The nanobody covers a stretch of β-strands and adjoining loops on its target, a DUF3127 domain-containing protein from Bacteroidota. On this surface, exposed aromatic side chains lie among charged and polar ones. Every structure and outcome described here is computed by a predictive model, and no binding has been measured.

Target sequence: MSCELTGKLIEKLQPVSGESKNGKWEKQEFIIETNDQYPKKICISLWNDKVSILGNYAVGDKVKISVNVASREYNGRWFTDVTAWRIEKEADEGMNLPPVDDLPPDEMSGEDDLPF

Starting nanobody: QLQLQESGPGLVKPSETLSLTCTVSGGSISFDRYAWGWIRQPPGKGLEWIGHIDFFRLTAYNPSLENRVTISVDTSKNQFSLKLSSVTAADTAVYYCARFLLSFFLEDDLLIQYRGQGTLVTVSS

Residues are numbered sequentially along each chain, without an antibody numbering scheme. Target residues are always labelled as such, and all others belong to the binder.

At the start, CDR3 supplies most of the interface, lying across target W25, W47, R72, Y74 and F79. CDR2 meets the region from target Y74 to F79, and framework residue R115 forms a salt bridge with target E19. Each variant is built on the best design so far and compared with it.

## Variant 1: F105→I

F105→I in CDR3 leaves predicted binding about the same. The phenylalanine rests against target D81 and T83, whereas the smaller isoleucine reaches only the aspartate, and neighbouring F104 loses its backbone hydrogen bond to target R72. The aromatic ring appears to offer little on this polar patch. The substitution is not kept.

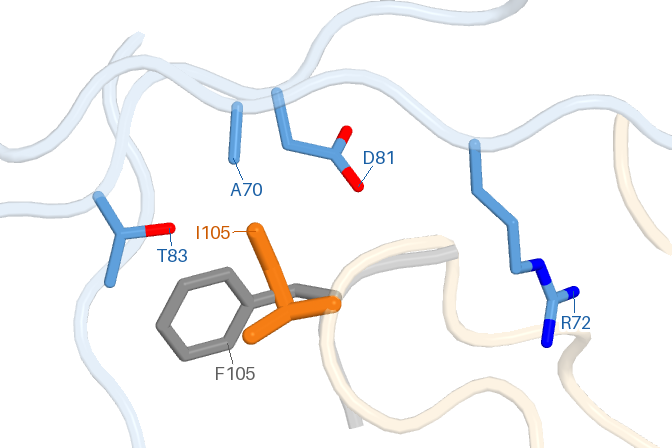
F105→I beside target D81 and T83, with the old side chain in gray, the new one in orange and target residues in blue. These views use one predicted model apiece and draw its polar contacts as dashes; the description keeps to bonds found in a majority of the models.

## Variant 2: L101→I and S103→F

With L101→I and S103→F in CDR3, the calculation shows no real preference. Isoleucine lies against target W25 as leucine does. Serine 103 only grazes target W47, while phenylalanine reaches target Y74 and F79. The added aromatic contact brings no net benefit in this pairing, so the starting design stays.

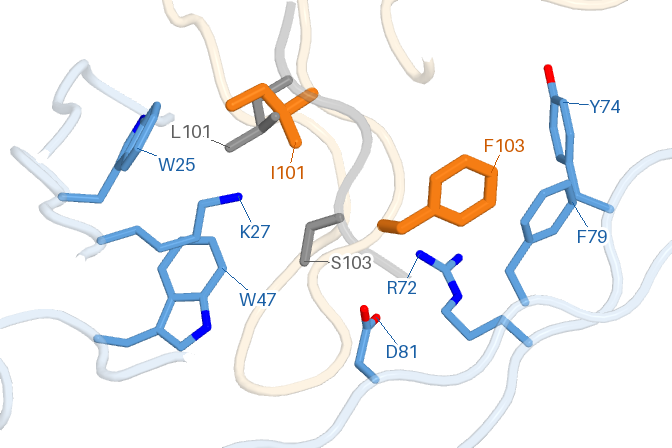
L101→I and S103→F among target W25, W47, Y74 and F79.

## Variant 3: Q113→N

The modelled interface improves with Q113→N in CDR3. Both amides sit against target W25, but asparagine, shorter by a methylene, also hydrogen-bonds to the backbone of target S17. Elsewhere, F56 gains contact with target F79 and F104 loses its backbone bond to target R72. The shorter side chain probably places its amide at a better distance from the target strand. N113 is carried forward.

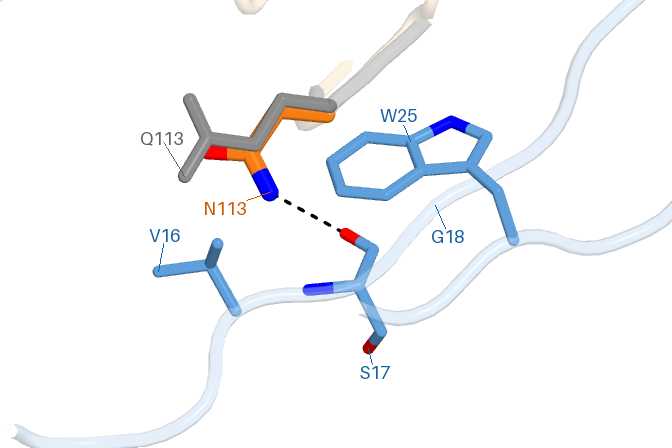
Q113→N next to target S17 and W25.

## Variant 4: L58→G and F105→E

L58→G in CDR2 and F105→E in CDR3 together come out ahead in the prediction. Glycine gives up most of the leucine's contact with target N75. Glutamate lies against target W47 and D81 and hydrogen-bonds to target T83, whose hydroxyl the phenylalanine could only touch. That bond may offset the like charge of target D81, although neither substitution is tested alone. Both are kept.

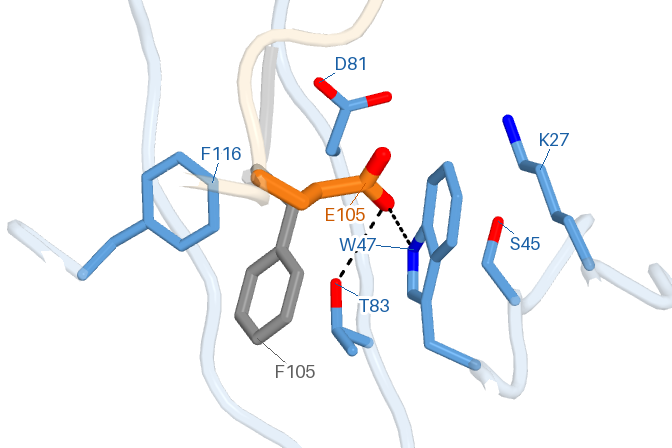
F105→E with target W47, D81 and T83.

## Variant 5: S103→T, F104→P and L106→F

The CDR3 combination S103→T, F104→P and L106→F is predicted to boost binding. Threonine retains the serine's contacts with target W47 and R72, adding a hydrogen bond to target D81 and a backbone bond to target Y74. Proline leaves target Y74 and F79 and settles against target A70, S71, R72 and D81. Position 106 stays on target W47.

Further off, R33 meets target F79 and D109 engages target K21, while D54 loses its bond to target Y74. Proline and β-branched threonine both restrict the backbone and may hold the loop in a suitable shape, but the credit belongs to the set. All three are carried forward.

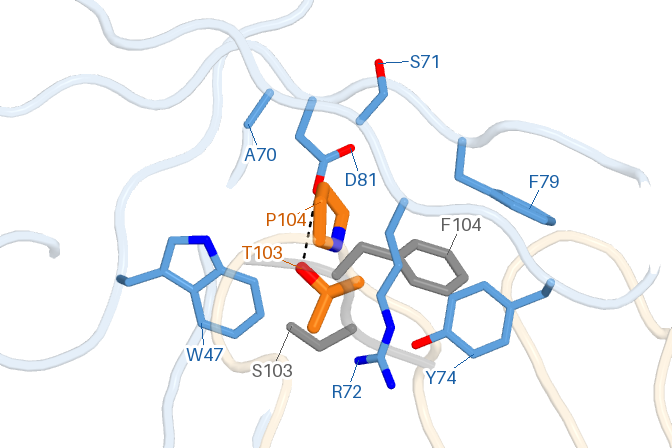
S103→T and F104→P against target A70, S71, R72, Y74 and D81.

## Variant 6: F56→W and E105→V

F56→W in CDR2 with E105→V in CDR3 comes out level in the prediction. Tryptophan makes less contact with target R77 than phenylalanine does. Valine touches target W47 and D81 but cannot hydrogen-bond to target T83, and D109 slips off target K21. Removing a negative charge near target D81 may compensate for these losses. Neither substitution is adopted.

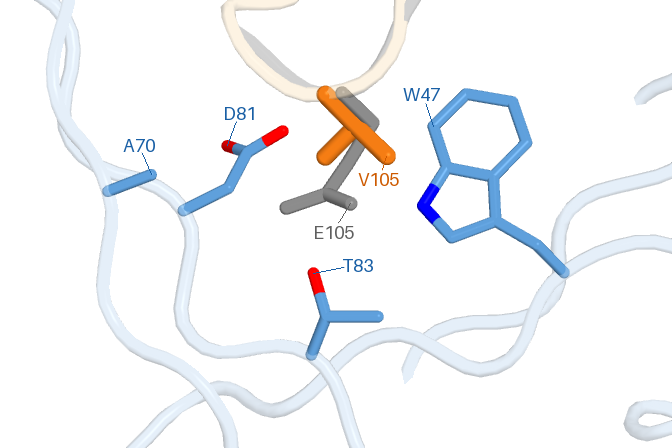
E105→V near target W47, D81 and T83.

## Variant 7: F31→V, A60→D and E107→P

The calculation favors F31→V, A60→D and E107→P, which lie in CDR1, CDR2 and CDR3 respectively. Position 31 has no lasting contact with the target in either form, and D60 only brushes target Y74 and N75. Proline 107 gives up the glutamate's packing and backbone hydrogen bond with target R72. These contacts do not explain the gain, though a stiffer CDR3 is one possibility. All three are kept.

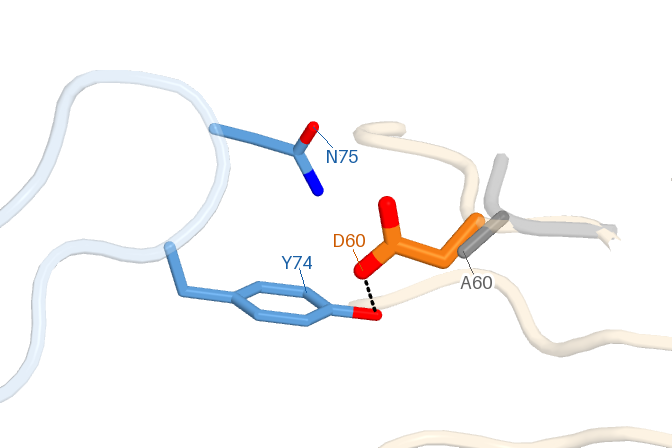
A60→D beside target Y74 and N75.

## Variant 8: N113→Y

N113→Y in CDR3 gives a much poorer predicted binder. Tyrosine lies against target V16 and W25, but the hydrogen bond to the backbone of target S17 disappears, as does the bond from R33 to the backbone of target T80. Together with the earlier glutamine result, this suggests that a short, well-placed polar group matters more here than extra surface. N113 stays.

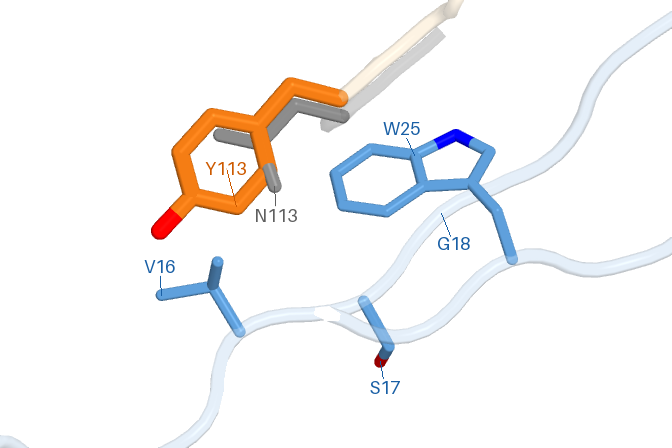
N113→Y with target V16, S17 and W25.

## Variant 9: F56→Q and T103→E

With F56→Q in CDR2 and T103→E in CDR3, the modelled interface deteriorates sharply. Glutamine maintains contact with target R77. Glutamate gains a salt bridge to target K27, but replaces the threonine's hydrogen bond to target D81 with a close pairing of negative charges. Although P104 picks up target F79, R33 loses its hold on target F79 and T80, and E105 leaves target W47. Charge repulsion at the centre of the site is a plausible cause. Both substitutions are discarded.

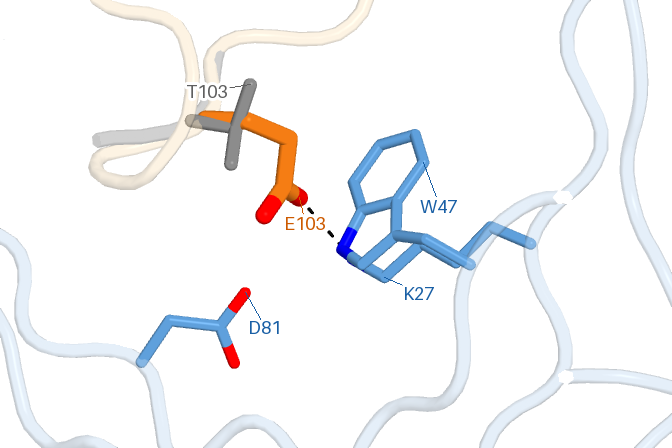
T103→E among target K27, W47 and D81.

## Variant 10: L101→Q and L111→M

L101→Q and L111→M in CDR3 are predicted to diminish binding greatly. Both leucines touch target W25 and W47. Methionine preserves that arrangement, whereas glutamine loses target W47 and hydrogen-bonds to target K27. D108 and D109 also lose contacts with target K21. A polar amide probably covers the tryptophans poorly, though the more flexible methionine may contribute. The leucines remain.

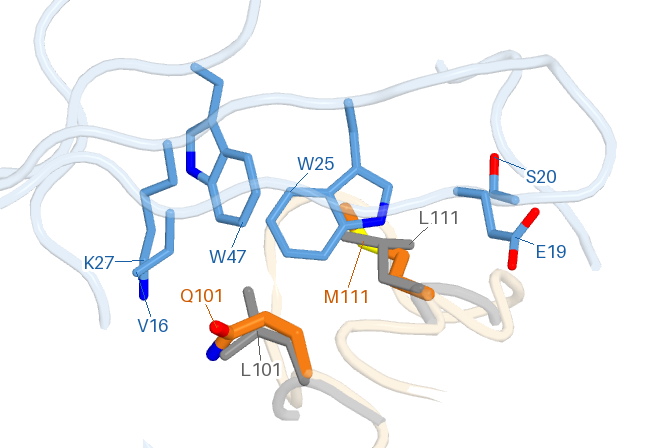
L101→Q and L111→M near target W25, K27 and W47.

## Variant 11: L111→K

On its own, L111→K in CDR3 comes out far behind in the prediction. Lysine still lies along target W25 and W47, but contacts change across the loop. T103 loses its bond to target D81, P104 trades target A70 for target F79, D109 leaves target K21, and P107 meets target R72. A flexible, charged chain seems unable to seat the loop as branched, nonpolar leucine does. L111 is retained.

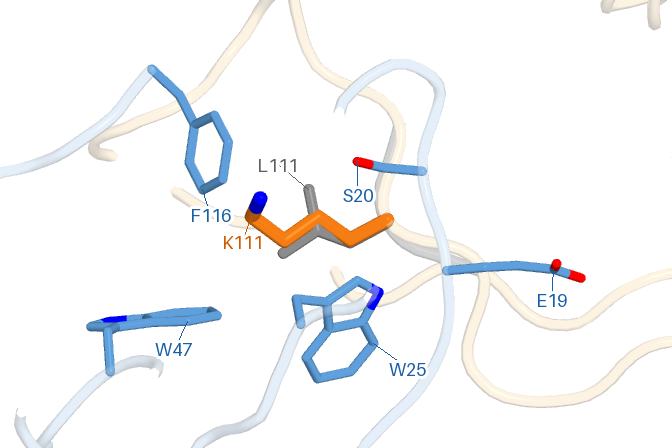
L111→K against target W25 and W47.

## Variant 12: Y34→Q, F56→P and L111→F

Y34→Q in CDR1, F56→P in CDR2 and L111→F in CDR3 are strongly disfavored by the calculation. Position 34 loses a faint contact with target V16, and proline leaves target R77, only skimming target N75. Phenylalanine still touches target W25 and W47, but the whole nanobody shifts. E105 finds a hydrogen bond to target N68, while R33, D54 and T103 lose theirs to target T80, N75 and D81. Extra bulk at 111 or a constrained CDR2 backbone could be responsible. None is kept.

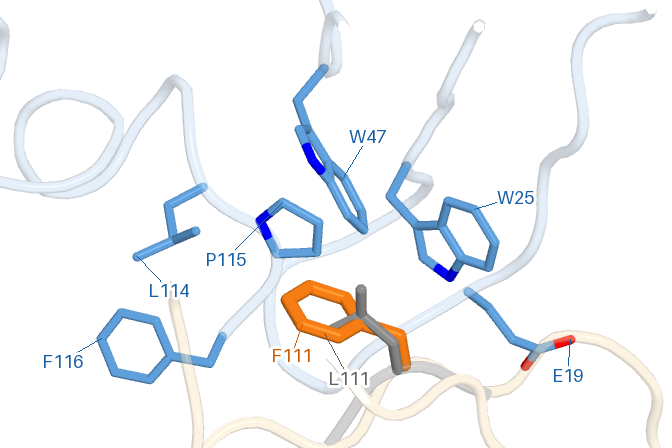
L111→F near target W25 and W47, with the old binder laid onto the new pose.

## Variant 13: D60→N

D60→N in CDR2 makes no appreciable difference to the prediction. Asparagine hydrogen-bonds to target N75, which aspartate hardly reaches. A bond at the rim of an interface competes with water, which may be why it adds so little. D60 stays.

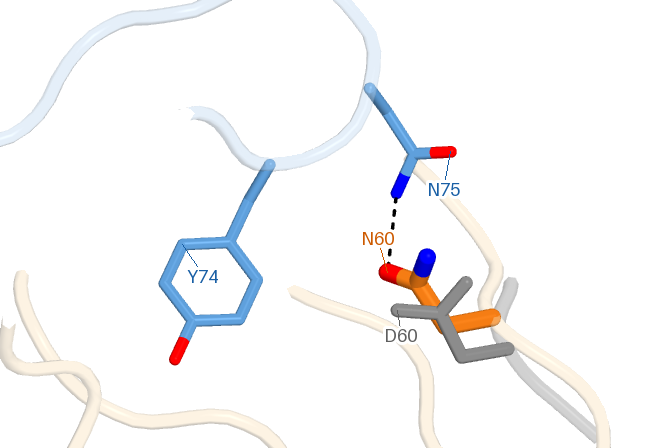
D60→N beside target Y74 and N75.

## Variant 14: D54→E

D54→E in CDR2 yields a poorer predicted binder. The longer acid exchanges a hydrogen bond to target N75 for a salt bridge with target R77, and D32 pairs with that arginine too. Salt bridges look attractive on paper, but here they apparently fail to replace the fit of the shorter aspartate. D54 is retained.

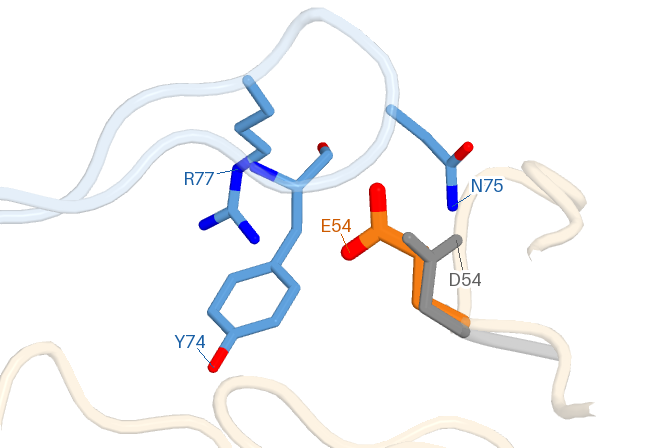
D54→E with target Y74, N75 and R77.

## Variant 15: G58→E and D109→I

G58→E in CDR2 and D109→I in CDR3 fall behind in the prediction. The glycine's backbone hydrogen bond to target N75 is lost, along with the bond from D54 to the same residue. Isoleucine still touches target K21 but cannot reproduce the aspartate's bonds to target S20 and N22, and D108 loses its backbone bond to target K21. Polar contacts suffer at both target loops, so either substitution could be at fault. Both are dropped.

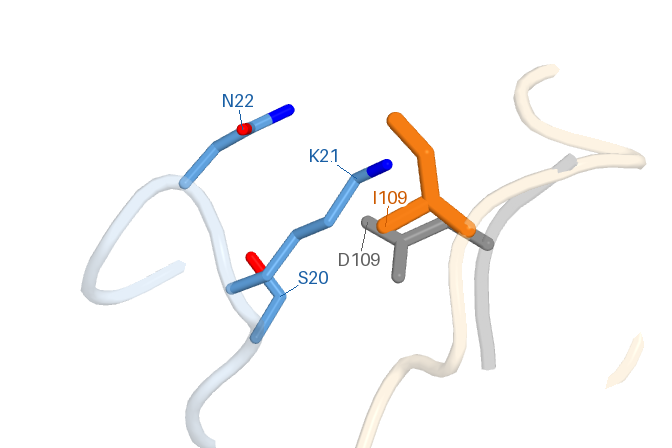
D109→I at target S20, K21 and N22.

## Variant 16: F56→G, D60→N and E105→I

Combining F56→G and D60→N in CDR2 with E105→I in CDR3 is predicted to diminish binding. Glycine removes the ring lying against target R77, and N60 makes no lasting contact this time. Isoleucine touches target D81 in place of target W47 and T83. D32 and P107 gain contacts with target R77 and R72 respectively, but D108 and D109 loosen from the loop at target S20 and K21. Since D60→N alone is neutral, the other two are the likelier causes. The set is not kept.

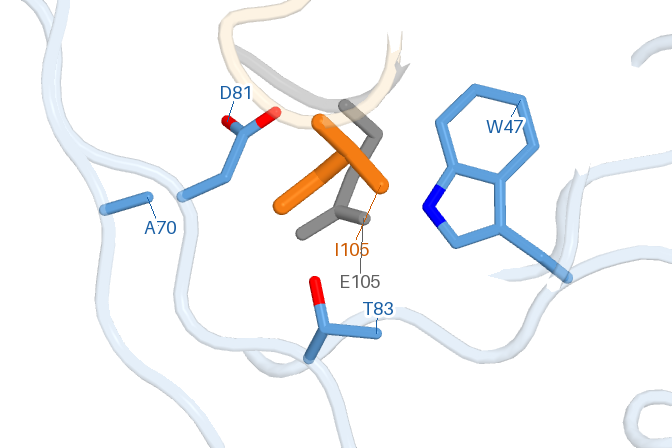
E105→I near target W47, D81 and T83.

## Variant 17: S28→P and W36→S

S28→P and W36→S in CDR1 produce a better predicted binder. Neither position makes sustained contact with the target before or after, so the contacts offer no explanation. An indirect effect on how the loops sit is possible. Both substitutions are kept.

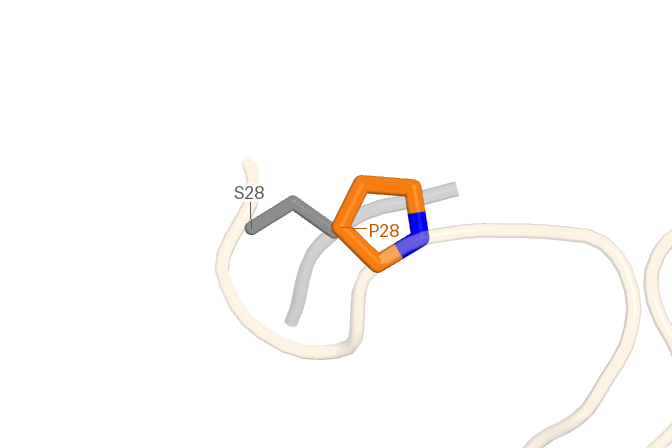
S28→P, with no target residue close enough to be drawn.

## What this target wants from a binder

Variant 17 is the best design overall. It comes out far ahead of the starting nanobody in the prediction, and its interface is modelled with confidence.

Final nanobody: QLQLQESGPGLVKPSETLSLTCTVSGGPISVDRYASGWIRQPPGKGLEWIGHIDFFRGTDYNPSLENRVTISVDTSKNQFSLKLSSVTAADTAVYYCARFLLTPEFPDDLLINYRGQGTLVTVSS

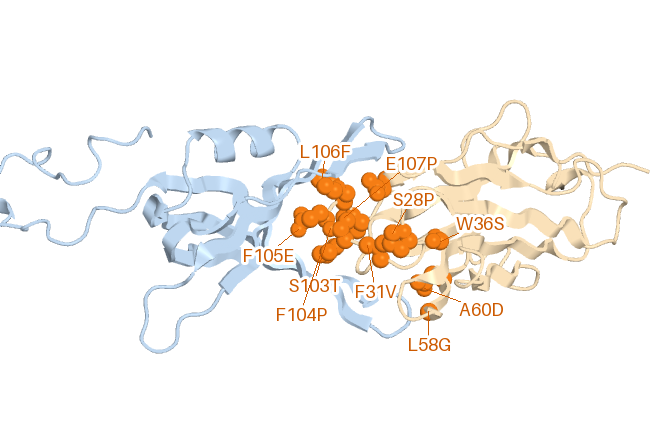
The final complex, with the target in pale blue, the binder in pale orange and side chains that differ from the start as orange spheres.

The predictions favor nonpolar cover for target W25 and W47, supplied by leucines at 101 and 111, with F106 also on target W47. Beside this patch, they favor a short amide at 113 that reaches the backbone of target S17. I112 pairs backbone to backbone with target E19, whose charge is matched by R115.

At the centre, the favored arrangement has a small hydroxyl side chain at 103 bonded to target D81, proline at 104 against target A70 to R72, and L102 on target Y74. R33 engages target F79, T80 and D81. Glutamate at 105 bonds to target T83, though this position appears more tolerant. At the edges, the calculation prefers designs that keep short acids at 54 and 109, glycine at 58 and an aromatic ring at 56 near target R77.

The clearest things to avoid, each disfavored on its own, are lysine at 111, tyrosine at 113 and a longer acid at 54. Glutamine at 101, glutamate at 103 and isoleucine at 109 are suspect, but appear only in combinations. A new hydrogen bond or salt bridge does not guarantee a predicted gain, and some gains arise away from the interface, so each substitution needs to be judged by what happens across the whole binder.